# Editing a nanobody against PhnA

The target is the PhnA protein from Oceanospirillaceae.

Target sequence: MSRSHAHHQERTSGLSIFGKDLVRRSGAHCELCDAHRVALHIYEVPPAPKLPDLNDCLMLCDLCLDQIERPKRRDNNHWRCLNHAIWSDVPVVKMLAIAMLQQVAEEEPWALALFEQVYLTDDELRWQAQITLP

Starting nanobody: QVQLVESGGGLVQPGGSLRLSCAASGRAFRIFGMNWVRQPPGKGLEWVSGISWDGRLKTYADSVEGRFTIIRDNDKKMVYLQMTSLKTEDTAVYYCARTFSMLSELKYEGQGTQVTVSS

All structures and outcomes here come from computation, and none has been measured in an experiment.

## Mutant 1

Binder A28 grazes target A105, E106 and L112, while binder F100 and M102 make no lasting contact. Is A28T+F100Y+M102L predicted to strengthen, weaken or preserve binding?

Result: Strengthen, by this estimate, making this the current lead. T28 rests against target E106. Y100 hydrogen-bonds to target E106 and, through its backbone, Q102, while L102 forms a backbone hydrogen bond with target A129. Tyrosine's hydroxyl plausibly suits the glutamate, but no edit can be credited alone.

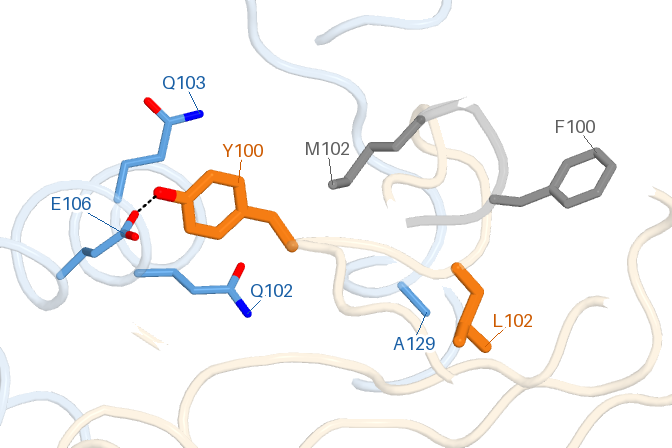
F100Y+M102L, with old side chains gray, new ones orange, and target Q102, Q103, E106 and A129 blue. These views use one predicted model apiece and draw its polar contacts as dashes; the description keeps to bonds found in a majority of the models.

## Mutant 2

Binder R27 skims target P109 and L112, S52 touches target L125, and Y100 bonds to target Q102 and E106. Would R27L+S52N+Y100R hurt the predicted grip?

Result: Yes, greatly. R100 forms a salt bridge with target E106 but loses the Q102 bond, and binder L102 no longer rests on target A129. Complementary charge apparently cannot offset these losses.

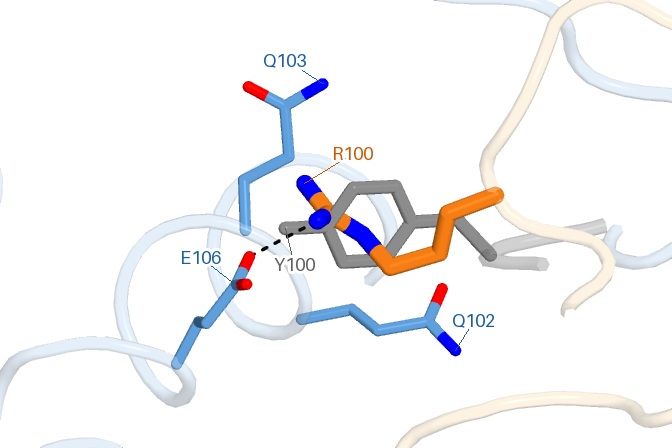
Y100R beside target Q102, Q103 and E106.

## Mutant 3

Binder R30 touches target E116, F32 meets target E106, and L57 lies against target L125 and R126. Is binding predicted to be better with R30K+F32N+L57Q?

Result: No, far worse. No reliable bound arrangement emerges, possibly because two hydrophobic contact residues become polar.

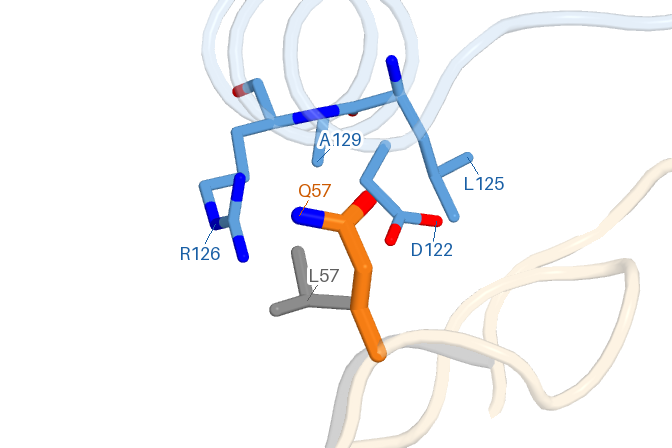
L57Q overlaid on the earlier pose, with target D122, L125, R126 and A129.

## Mutant 4

Binder R27 is peripheral, I31 contacts target Q102, A105, E106 and F115, and R56 forms a salt bridge with target D122. Is R27K+I31L+R56T predicted to improve on the current lead?

Result: No, a large step backward. The binder cannot be placed with confidence. Losing arginine's charge or altering the branching at position 31 could be responsible.

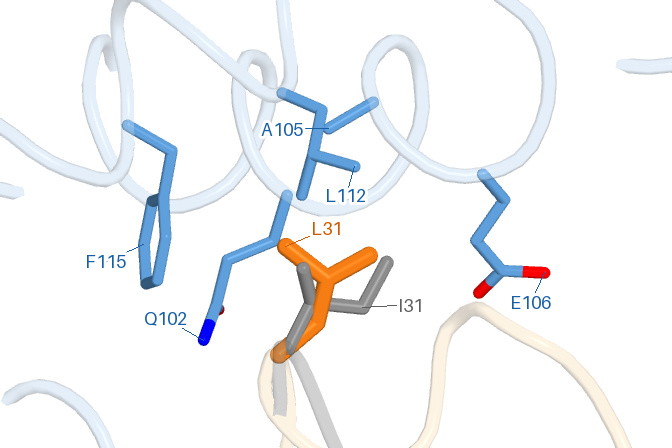
I31L among target Q102, A105, E106, L112 and F115.

## Mutant 5

Binder W53 lies against target F115 and L120, D54 against target L125, and L103 against target Q130. Should we expect W53F+D54N+L103A to strengthen, weaken or preserve binding?

Result: Strengthen, by this estimate, and all three edits join the current lead. F53 adds contacts with target L125 and Q128, N54 still touches L125, and A103 gains a backbone hydrogen bond with target A129. The smaller side chains may let the loops settle closer.

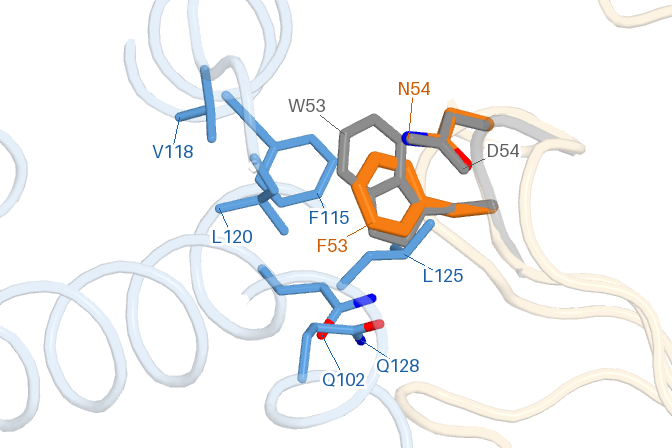
W53F+D54N near target F115, L120, L125 and Q128.

## Mutant 6

Binder N54 touches target L125, A103 bonds to target A129, and S104 brushes target I131 and T132. Would N54D+A103L+S104G hurt the modelled grip?

Result: Yes, severely. L103 loses the bond to target A129, and D54 only grazes target L125. Undoing two earlier edits may be the cause, though glycine could also loosen the loop.

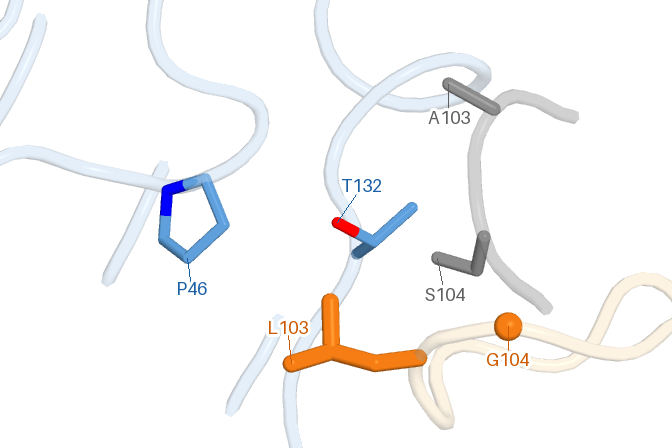
A103L+S104G with target P46 and T132.

## Mutant 7

Binder N54 meets target L125, R98 pairs with target E106, and L102 bonds to target A129. Does N54W+R98K+L102F give better predicted binding?

Result: No, much worse. K98 and F102 keep their partners, but W54 shifts to target V118, Y119 and L120, and binder F53 loses target L120. The bulky tryptophan may displace its neighbor.

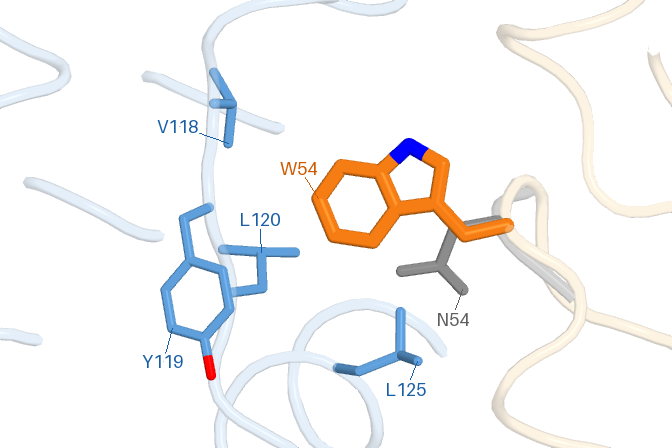
N54W beside target V118, Y119, L120 and L125.

## Mutant 8

Binder F32 touches target E106, N54 meets target L125, and Y100 bonds to target Q102, E106 and Q128. Is F32N+N54I+Y100K a predicted improvement on the current lead?

Result: No, a major step backward. K100 finds new hydrogen bonds, but none to target E106, while N32 and I54 hardly reach the target. The new bonds apparently cannot replace close packing.

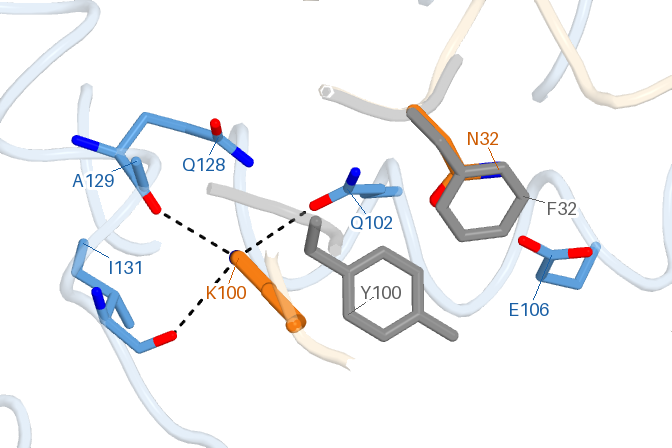
F32N+Y100K with target Q102, E106, Q128, A129 and I131.

## Mutant 9

Binder L106 has no consistent target contact. Does L106P strengthen, weaken or preserve predicted binding?

Result: It strengthens it, by this estimate, and enters the current lead. P106 also lacks a stable partner, and binder R30 loses target E116, so contacts do not explain the gain. Proline might stiffen the loop in a useful shape.

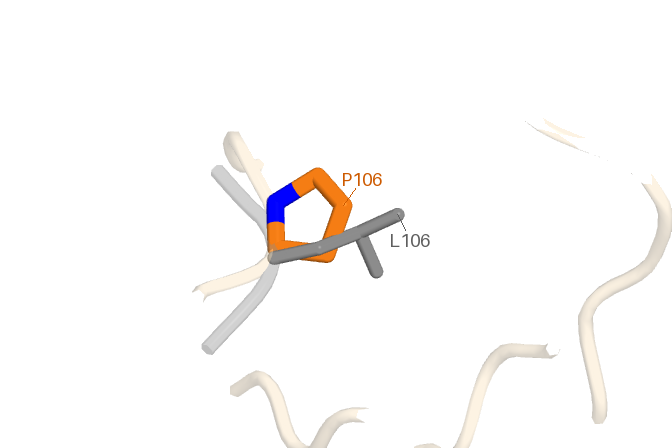
L106P, with no target residue close enough to draw.

## Mutant 10

Binder N54 rests against target L125. Would N54I alone hurt the predicted grip?

Result: Yes, binding is expected to weaken. I54 still touches target L125, so the contacts leave this unexplained. Isoleucine's branched side chain may suit the loop less well.

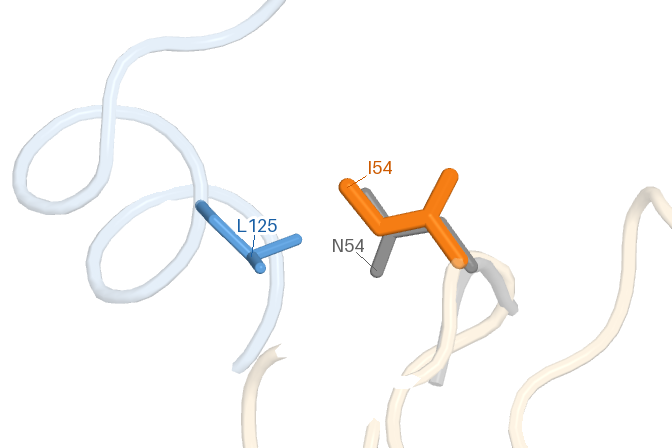
N54I beside target L125.

## Mutant 11

Binder F32 and Y100 both contact target E106, and R56 bonds to target D122 and the L120 backbone. Is modelled binding better with F32D+R56L+Y100L?

Result: No, far worse, with no dependable placement of the binder. D32 could repel target E106, and leucine side chains cannot supply the former salt bridge or hydrogen bonds.

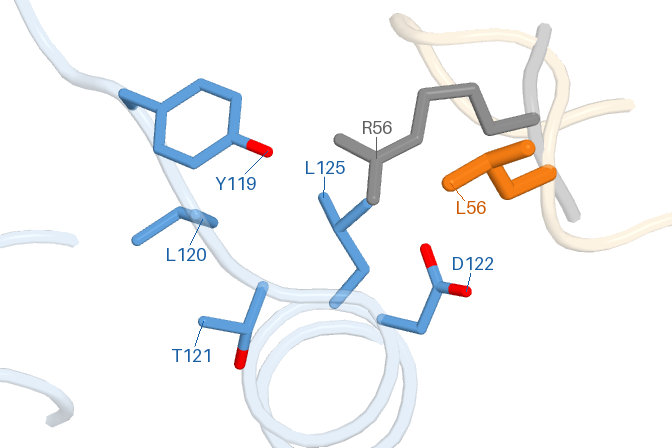
R56L near target Y119, L120, D122 and L125.

## Mutant 12

Binder R27 skims target E107, P109 and L112, R56 pairs with target D122, and Y100 bonds to target Q102, E106 and Q128. Is R27H+R56W+Y100I predicted to beat the current lead?

Result: No, it falls far behind. W56 retains only target L125, and I100 merely brushes target Q102 and Q103. Losing polar bonds at both sites is the likely cost.

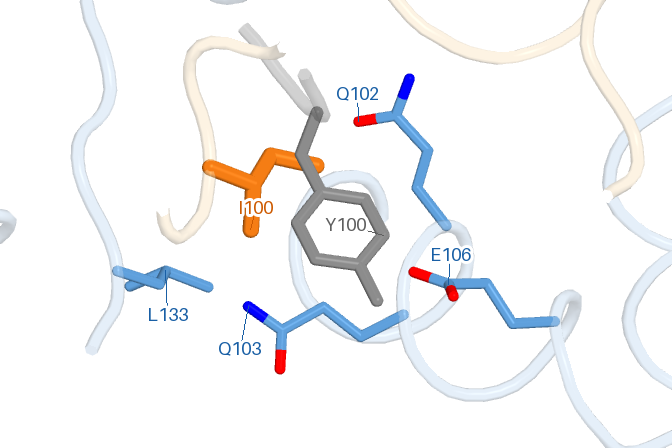
Y100I with target Q102, Q103, E106 and L133.

## Mutant 13

Binder I31 and F53 share target F115, while F53 and L57 share target L125. Is I31L+F53M+L57T expected to strengthen, weaken or preserve binding?

Result: Weaken it greatly, by this estimate. The model finds no trustworthy complex, suggesting that this hydrophobic surface needs particular side-chain shapes.

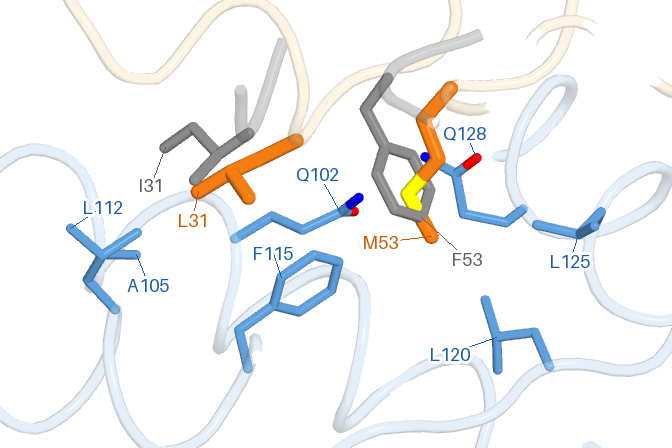
I31L+F53M near target Q102, A105, F115, L120 and L125.

## Mutant 14

Binder R27 lightly contacts target E107, P109 and L112. Would R27F hurt the grip?

Result: No, predicted binding holds about steady, and the current lead keeps R27. F27 finds no lasting partner, binder T28 trades target E106 for L112, and binder R30 gains a salt bridge with target E116. Position 27 seems to contribute little.

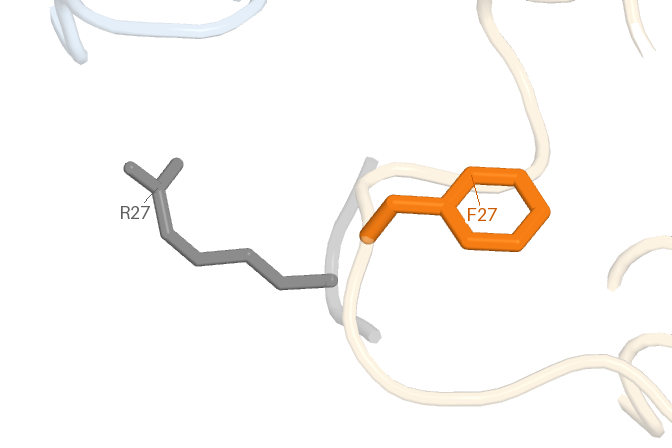
R27F, with no target residue near enough to show.

## Mutant 15

Binder R27 grazes target L112, R56 bonds to target L120 and D122, and Y100's side chain bonds to target E106. Is computed binding better with R27K+R56K+Y100L?

Result: No, worse. L100 keeps the backbone bonds to target Q102 and Q128 but loses E106. K56 loses both its bonds despite staying positive, suggesting that arginine's reach and forked tip matter.

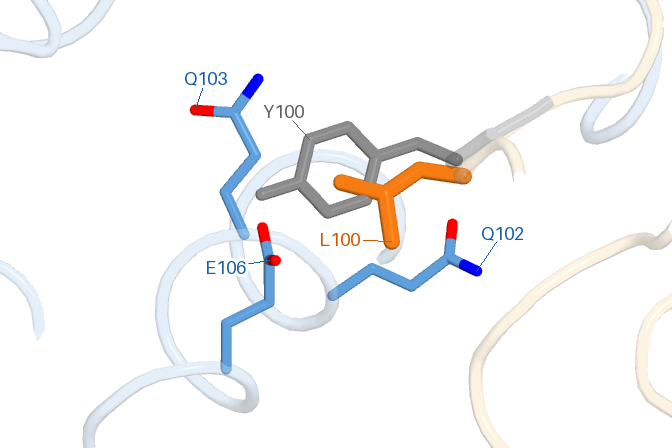
Y100L beside target Q102, Q103 and E106.

## Mutant 16

Binder F53 nestles among target F115, L120, L125 and Q128. Is F53V a predicted improvement on the current lead?

Result: No, a large step backward. V53 makes only glancing contacts and misses target L120. Valine is hydrophobic but probably too short to fill this site.

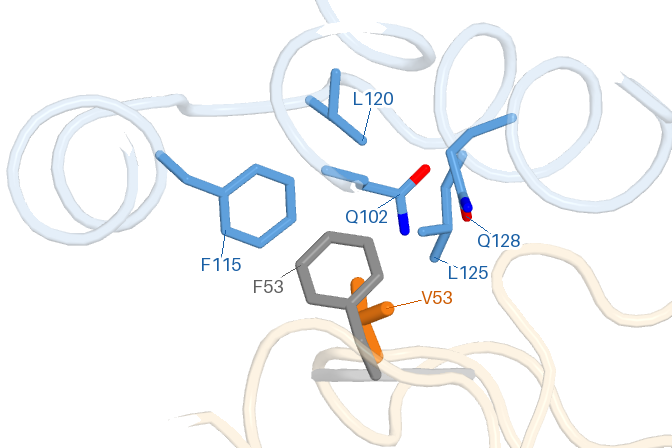
F53V among target Q102, F115, L120, L125 and Q128.

## Mutant 17

Binder R27 skims target P109, S104 brushes target I131 and T132, and Y100 bonds to target Q102, E106 and Q128. Does R27Y+Y100D+S104R strengthen, weaken or preserve predicted binding?

Result: It weakens it sharply, by this estimate. D100 loses those bonds, Y27 and R104 scarcely touch the target, and binder I31 loses target A105 and E106. Repulsion between D100 and target E106 may contribute.

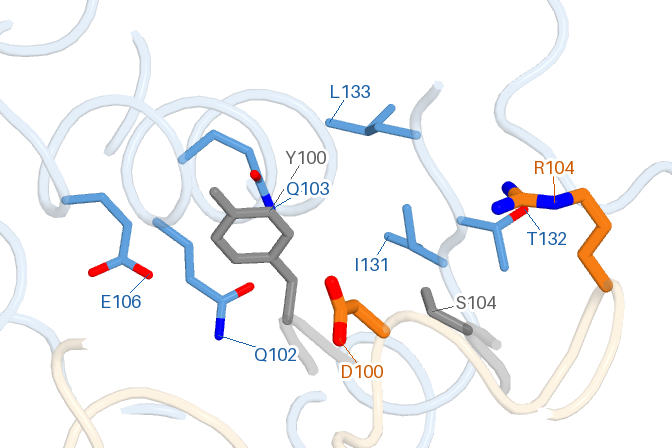
Y100D+S104R near target Q102, Q103, E106, I131, T132 and L133.

## What this target wants

The best design is mutant 9, carrying A28T+W53F+D54N+F100Y+M102L+L103A+L106P. It is predicted to bind far better than the start, with a confidently modelled interface.

Final sequence: QVQLVESGGGLVQPGGSLRLSCAASGRTFRIFGMNWVRQPPGKGLEWVSGISFNGRLKTYADSVEGRFTIIRDNDKKMVYLQMTSLKTEDTAVYYCARTYSLASEPKYEGQGTQVTVSS

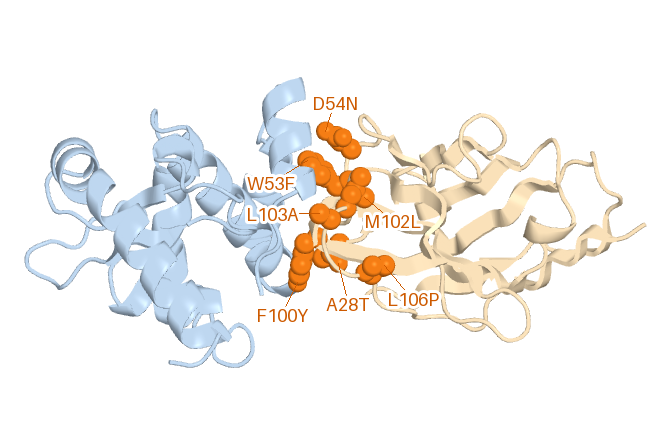
The final complex, with the target pale blue, the binder pale orange and changed side chains as orange spheres.

The predictions favor an aromatic ring at binder position 53, with phenylalanine fitting against target F115, L120, L125 and Q128. Hydrophobic binder residues I31, F32 and L57 extend the packing along the target's helices.

They also favor well-shaped partners for the target's acids: binder R56 for target D122, and binder R98 and Y100 for target E106. Binder L102 and A103 contribute backbone bonds to target A129. These preferences, like those at 31, 32 and 57, are inferred from combined edits.

Single edits support phenylalanine over valine at binder position 53, asparagine over isoleucine at 54, and proline over leucine at 106, while 27 tolerates phenylalanine. More tentatively, the predictions argue against bulk at 54, acidic residues facing target E106, and replacing binder R56 or Y100.